# Reviewing a minibinder against Oxidation resistance protein 1

The binder covers a surface of Oxidation resistance protein 1, from Rhodymeniophycidae, where a helix bearing arginines and hydrophobic side chains meets strands and aromatic-rich loops. All structures and binding outcomes here are computational estimates, and none has been measured.

Target sequence: MFQLRLNRIRRRWSISPEMNTATVMPTSTSPLNSTPLHRSISSPTTSAPPSRRLRRRRTHTSYIPRISSSSAIVPSPQFVSPLHAHFPVRYSSCDWQAVYSTMRDGVSLQTFFAKCAGPDPIVLLVRDSRKAVFGCYTTTPWKSSKQYYGNGEGFVFTLSPSVKVHKWSRANSFFQLSSSKSLAIGGGGKFALFLDSMFERGSSGPCATFKSPCLASADEFDIVVVEAYKLVPPFRFSQGKHH

Starting binder, 71 residues in three helices: MSKEGFNKAKDLEIALDLLEEAMPYLTLEQFMQYDAVFDQVINELEPSESLIDDFENAVKELRAIIKAGRQ

Predicted starting complex, target first:
Amino acid sequence: MFQLRLNRIRRRWSISPEMNTATVMPTSTSPLNSTPLHRSISSPTTSAPPSRRLRRRRTHTSYIPRISSSSAIVPSPQFVSPLHAHFPVRYSSCDWQAVYSTMRDGVSLQTFFAKCAGPDPIVLLVRDSRKAVFGCYTTTPWKSSKQYYGNGEGFVFTLSPSVKVHKWSRANSFFQLSSSKSLAIGGGGKFALFLDSMFERGSSGPCATFKSPCLASADEFDIVVVEAYKLVPPFRFSQGKHH
Amino acid sequence: MSKEGFNKAKDLEIALDLLEEAMPYLTLEQFMQYDAVFDQVINELEPSESLIDDFENAVKELRAIIKAGRQ
Repeated sequence: MFQLRLNRIRRRWSISPEMNTATVMPTSTSPLNSTPLHRSISSPTTSAPPSRRLRRRRTHTSYIPRISSSSAIVPSPQFVSPLHAHFPVRYSSCDWQAVYSTMRDGVSLQTFFAKCAGPDPIVLLVRDSRKAVFGCYTTTPWKSSKQYYGNGEGFVFTLSPSVKVHKWSRANSFFQLSSSKSLAIGGGGKFALFLDSMFERGSSGPCATFKSPCLASADEFDIVVVEAYKLVPPFRFSQGKHH
Repeated sequence: MSKEGFNKAKDLEIALDLLEEAMPYLTLEQFMQYDAVFDQVINELEPSESLIDDFENAVKELRAIIKAGRQ
């Protein structure tokens, strides 16, 4: 029985010390408190609302979402608005509800799965130690699974140093693959994105599912921050706001 | 490749032999990917063409990993 044989191989893998030797040695020792970033102090009154720079080009309309909390990755909501052109129309005017951050919630994949649960789509953002920003959009909740799952509505993307979106190539159906030990998206070659269980190291490479190149600054990278956001209806944050 | 050359029982036996032999040389990422492909082939009565292609690519990659690891 092939399933029993695969189960034996799985058990043997989990107890082998050599199979956990990825050289995750402390690469650059980023100073722990350095780069506190900045407090983003923006100009106050957006003086006159810019009248109309607008043309009637519908394809140029990118919704600028409200984001429910400050982000260690996104300097302003305009940074992510290009993604809204690629969401299904149903979600193209949604706002972003922060549900997970390694800086706030720790590095537990179980916590990540719990916080990202539910039917809302998830945008996952990663910043690596060389300041690349990339991630994925998924509509199937992240979960522990022995098989690939998900659907072709998701995509992978970069936001920095350049904005690129890579949608389903239709070459395979290898979307999400995650367990208690790692989180990945894509397949058929390399994962488009792979994050280890401690959100310390990841990898990205040429991926058949999305026909995407490496998304990160290098094929293997150090993770600085992981954040996840639910796409939610836009009135959730503004209702009852006025006095 | 094509479904016509795929013999599920024979090809799975070869694939699982290779996976066992490759284990000392695999990273976590590699193991996850090959494990998921083979599990899906085991559990689908009639694997799709794209799944069979990914299965065949996984077998090729495992052979190369074993060869490189023994060098």

Each round makes replacements in the reference, the best binder so far. Residues belong to the binder unless identified as the target's.

## Round 1: Met23 to Trp, Phe38 to Lys

With Met23 to Trp and Phe38 to Lys, the binder is predicted to hold the target far less firmly. Met23 lies against target Arg12, Trp13 and Met19, where an indole may be too bulky, and Lys38 puts charge near target Leu6. The variant has no reliable placement to confirm either explanation.

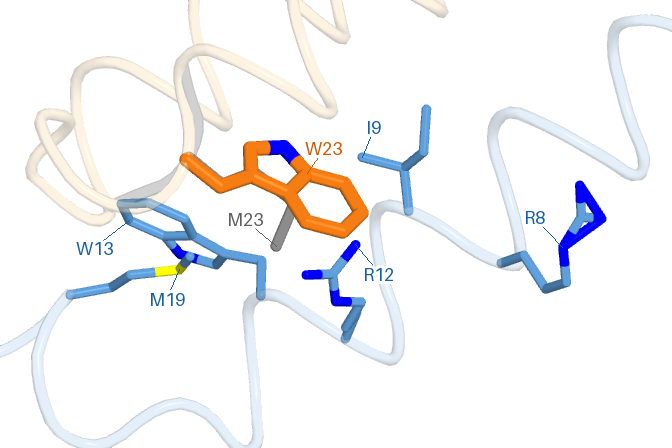
Met23 to Trp overlaid on the reference pose, with the old side chain gray, the new one orange, and target Arg12, Trp13 and Met19 blue. Dashes in these pictures mark polar contacts in a single prediction; the description keeps to bonds found in a majority of the models.

## Round 2: Leu16 to Ile, Thr27 to Val, Asp35 to Tyr

Modelling Leu16 to Ile, Thr27 to Val and Asp35 to Tyr gives impaired binding. Tyrosine cannot keep Asp35's salt bridge to target Arg10, and isoleucine reshapes a side chain touching target Phe2, Arg5 and Ile9. Loop residue Thr27 only grazes target Trp13. The new contacts are uncertain.

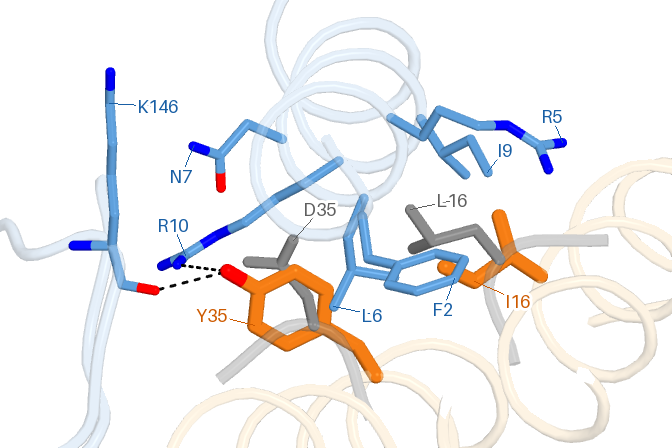
Asp35 to Tyr and Leu16 to Ile, with target Phe2, Ile9 and Arg10.

## Round 3: Glu29 to Ile, Gln33 to Ser, Asn43 to Thr

After Glu29 to Ile, Gln33 to Ser and Asn43 to Thr, predicted affinity drops sharply. The original helix 2 residues hydrogen-bond to target Ser203, the Gly189 backbone and Gln3, respectively. Nonpolar or shorter replacements may forfeit those bonds, though no dependable pose emerges.

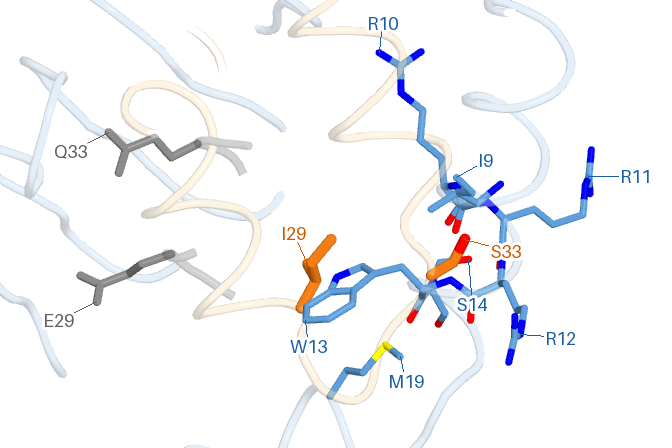
Gln33 to Ser and Glu29 to Ile overlaid on the reference pose, with target Arg10, Arg12 and Trp13.

## Round 4: Phe31 to Ala, Ala36 to His

Provided Phe31 to Ala and Ala36 to His are present, the binder's hold is expected to loosen. Alanine removes a ring nestled against target Ile9, Arg10 and Trp13, while histidine may crowd target Tyr148 and Leu177. The variant's position is unresolved.

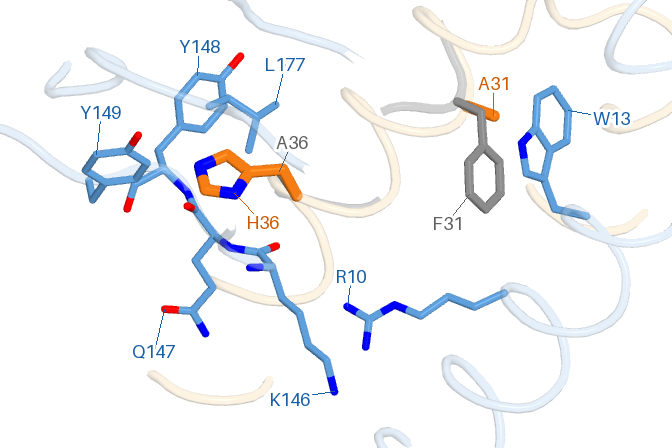
Ala36 to His and Phe31 to Ala overlaid on the reference pose, with target Trp13, Tyr148 and Leu177.

## Round 5: Glu13 to Tyr, Glu29 to Phe, Ile42 to Phe

With Glu13 to Tyr, Glu29 to Phe and Ile42 to Phe, the modelled binder holds less firmly. Phenylalanine cannot reproduce Glu29's hydrogen bond to target Ser203, and may overfill Ile42's place against target Phe2, Gln3 and Leu6. Glu13 makes little contact beforehand, and where the new rings settle is unclear.

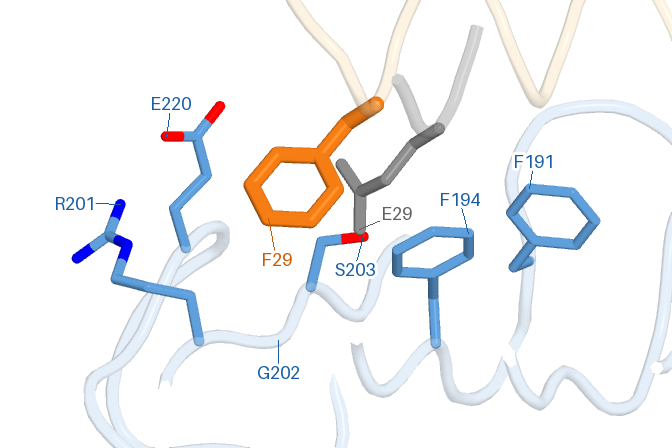
Glu29 to Phe, with target Phe191, Phe194 and Ser203.

## Round 6: Ala9 to Pro, Gln33 to His, Lys67 to Ala

The prediction for Ala9 to Pro, Gln33 to His and Lys67 to Ala is essentially unaltered binding. Pro9 retains alanine's contact with target Phe2, His33 finds no lasting partner, and position 67 stays off the interface. The binder shifts and sheds packing against target Gln147, Phe174 and Leu177, so contacts do not explain the tie.

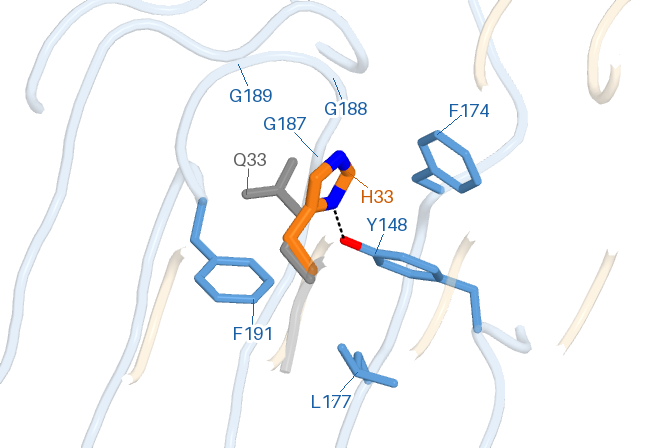
Gln33 to His, with target Tyr148, Gly189 and Phe191.

## Round 7: Leu16 to Asp, Asp39 to Ser

After Leu16 to Asp and Asp39 to Ser, computed affinity stays about level. Asp16 meets target Leu6 instead of Phe2, Arg5 and Ile9. Ser39 merely brushes target Arg10, giving up that salt bridge and hydrogen bonds to target Gln3 and Gln147. The binder docks differently, which may compensate. The starting design remains the reference.

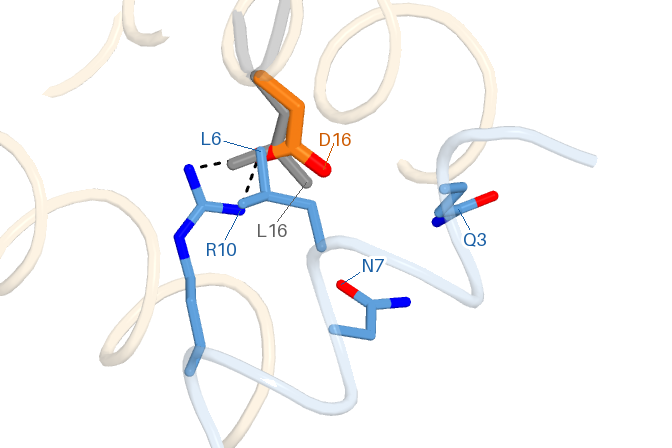
Leu16 to Asp, with the old binder overlaid on the new pose beside target Leu6 and Arg10.

## Round 8: Leu28 to Asp, Asp39 to Glu

Provided Leu28 to Asp and Asp39 to Glu are present, the predicted hold tightens. Asp28 exchanges leucine's packing against target Trp13 and Phe194 for a hydrogen bond to that tryptophan. Glu39 keeps the bonds to target Gln3 and Arg10 and reaches target Lys146, plausibly through its extra methylene. Hydrogen bonds from position 39 to target Gln147 and from Asn43 to target Gln3 disappear. Either replacement could account for the gain, and both enter the reference.

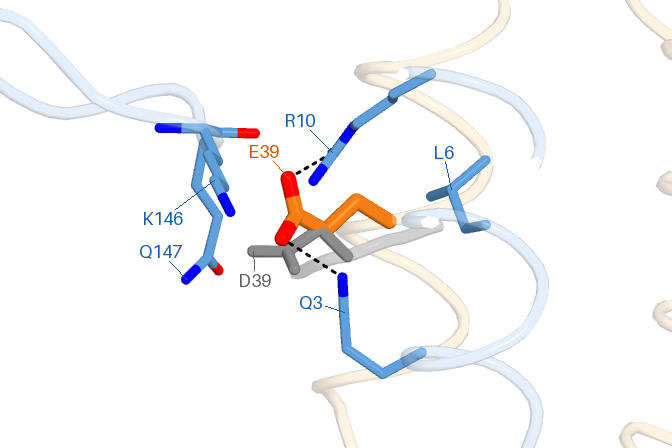
Asp39 to Glu, with target Gln3, Arg10 and Lys146.

## Round 9: Met32 to Phe, Asp35 to Trp

With Met32 to Phe and Asp35 to Trp, the binder is predicted to hold about as firmly. In a shifted pose, Phe32 leaves target Ser182 and Phe191 for a patch including target Trp13 and Tyr148. Trp35 lies against target Leu6, Arg10 and Phe174 and bonds to that leucine's backbone, perhaps offsetting the lost salt bridge. Neither is kept.

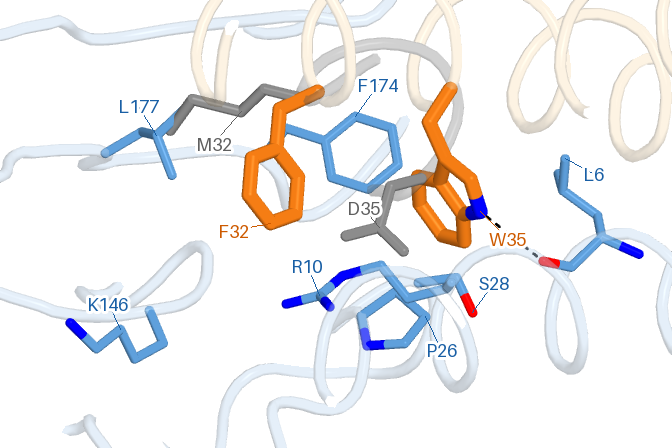
Met32 to Phe and Asp35 to Trp, with target Leu6, Arg10 and Leu177.

## Round 10: Glu20 to Gln, Asp35 to Thr, Glu61 to Ile

Modelling Glu20 to Gln, Asp35 to Thr and Glu61 to Ile gives weaker binding. Neutral side chains cannot maintain Glu20's salt bridges to target Arg5 and Arg12, or Asp35's to target Arg10. Glu61 lies outside the interface. Lost charge pairing is a plausible cause, but the variant cannot be placed reliably.

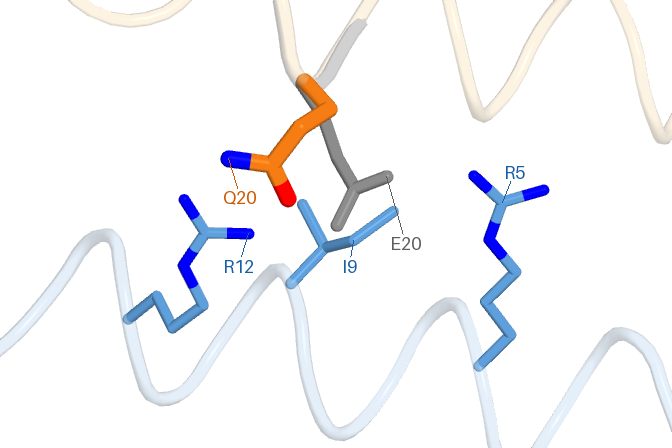
Glu20 to Gln overlaid on the reference pose, with target Arg5, Ile9 and Arg12.

## Round 11: Gln33 to His, Asp35 to Ser, Ile42 to Gly

After Gln33 to His, Asp35 to Ser and Ile42 to Gly, predicted affinity rises greatly. Position 33 leaves target Gly189 and Phe191, setting its new ring against target Tyr148 and Phe174 and hydrogen-bonding to the tyrosine. Ser35 trades the salt bridge with target Arg10 for a backbone hydrogen bond. Gly42 surrenders most of isoleucine's packing, while Glu13 gains a salt bridge and backbone hydrogen bond with target Arg5, and Leu16 reaches target Leu6.

His33 lacks these partners in round 6, so its fit probably depends on the surrounding replacements. All three enter the reference.

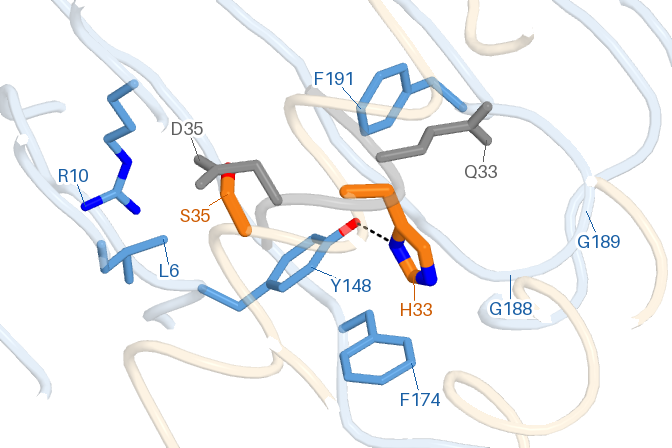
Gln33 to His and Asp35 to Ser, with target Arg10, Tyr148 and Phe174.

## Round 12: Glu13 to Ile, His33 to Gln, Glu39 to Asp

Once Glu13 to Ile, His33 to Gln and Glu39 to Asp are present, the hold is expected to loosen greatly. Ile13 loses the bonds to target Arg5, and Gln33 returns to target Gly189 and Phe191. The shorter Asp39 still pairs with target Arg10 but misses target Lys146 and Gln147. Any of these losses could contribute.

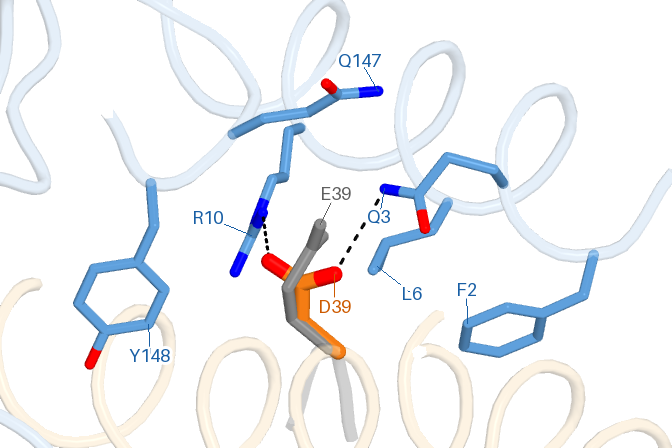
Glu39 to Asp, with the old binder overlaid on the new pose beside target Gln3, Arg10 and Gln147.

## Round 13: Phe31 to Leu, Phe38 to Gly

With Phe31 to Leu and Phe38 to Gly, the modelled binder holds less firmly. Leu31 only skims target Arg5 and Ile9, losing the ring's broad contact. Phe38 hardly meets the target, but glycine may destabilize helix 2. The binder shifts, bringing Leu12 and Ala15 onto target Trp13 and parting Glu13 from target Arg5.

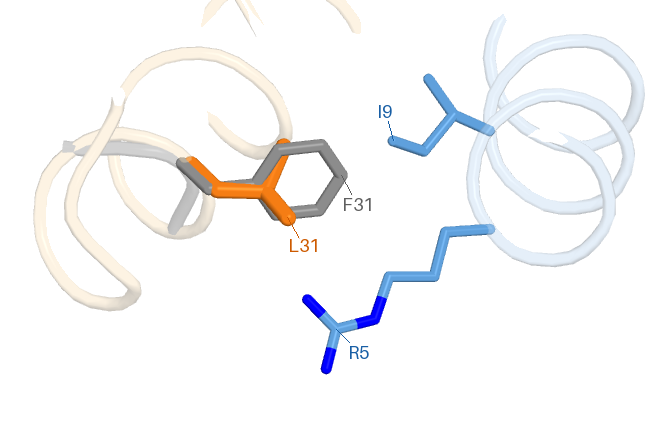
Phe31 to Leu, with the old binder overlaid on the new pose beside target Arg5 and Ile9.

## Round 14: Leu16 to Asn, Leu19 to Tyr, Phe38 to Tyr

The prediction for Leu16 to Asn, Leu19 to Tyr and Phe38 to Tyr is severely impaired binding. Both leucines cover target Ile9, where polar asparagine and bulky tyrosine may fit poorly. Tyr38 adds a hydroxyl near target Phe2. No trustworthy pose shows the new contacts.

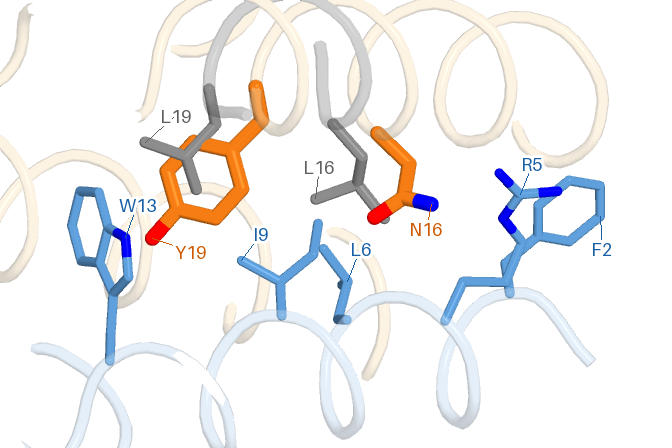
Leu16 to Asn and Leu19 to Tyr, with target Phe2, Leu6 and Ile9.

## Round 15: His33 to Val, Val37 to Ile, Gln40 to Thr

After His33 to Val, Val37 to Ile and Gln40 to Thr, computed affinity falls steeply. Val33 touches target Phe191 instead of Tyr148 and Phe174, Ile37 loses target Phe174, and Thr40 scarcely reaches target Gln147. Helix 2 appears to lose much of its purchase on these loops.

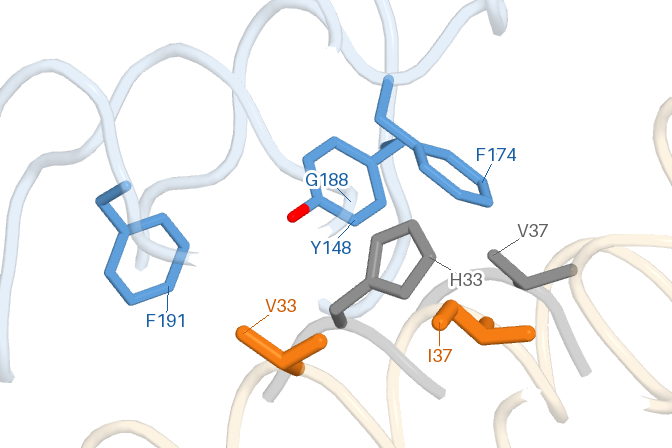
His33 to Val and Val37 to Ile, with target Tyr148, Phe174 and Phe191.

## Round 16: Met23 to Trp, Glu39 to Leu, Asn43 to Thr

Provided Met23 to Trp, Glu39 to Leu and Asn43 to Thr are present, the predicted hold loosens. Trp23 keeps target Arg12 and Trp13 but loses target Met19, while Thr43 preserves the hydrogen bond to target Gln147. Leu39 packs much like glutamate but lacks its bonds to target Gln3 and Arg10, a likely cost.

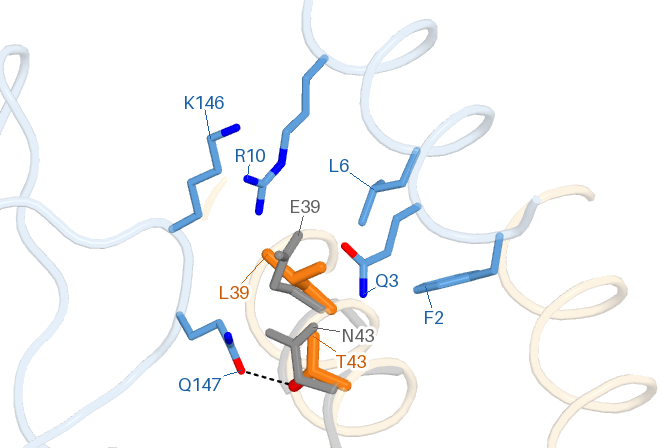
Glu39 to Leu and Asn43 to Thr, with target Gln3, Arg10 and Gln147.

## What the target wants from a binder

The best design comes from round 11 and carries Leu28 to Asp, Gln33 to His, Asp35 to Ser, Asp39 to Glu and Ile42 to Gly. Its interface is confidently modelled, and its predicted binding far exceeds that of the starting design.

Final binder: MSKEGFNKAKDLEIALDLLEEAMPYLTDEQFMHYSAVFEQVGNELEPSESLIDDFENAVKELRAIIKAGRQ

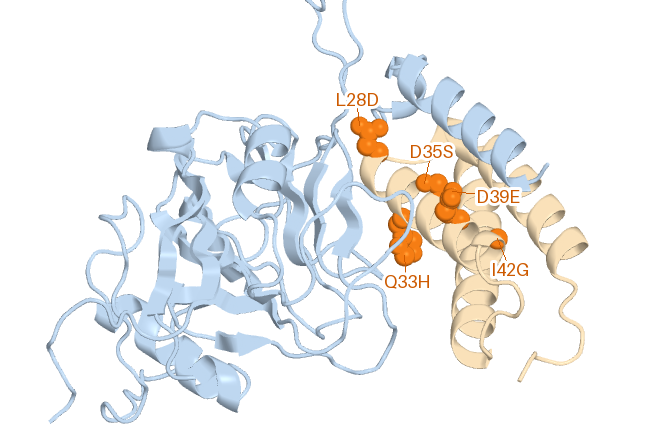
The final complex, with the target pale blue, the binder pale orange and the replaced side chains as orange spheres.

Along the target's helix, the predictions favor hydrophobic Leu16, Leu19, Met23 and Phe31, bordered by acidic Glu13, Asp17 and Glu20 facing its arginines and by Asp28 bonding to target Trp13. Across the strands and loops, they favor Glu29 and Met32 against target Phe191 and Phe194, a hydrogen-bonding ring at 33 beside target Tyr148 and Phe174, and compact Ala36 and Val37. A long acidic side chain at 39 spans the target's helix and loop, and small residues are accommodated at 35 and 42.

In this pose, the predictions discourage combinations that shrink Phe31, replace His33, enlarge Met23, make the helix 1 leucines polar, or neutralize Glu13, Glu20, Glu29 or Glu39. Since every round changes several residues, each preference remains an inference.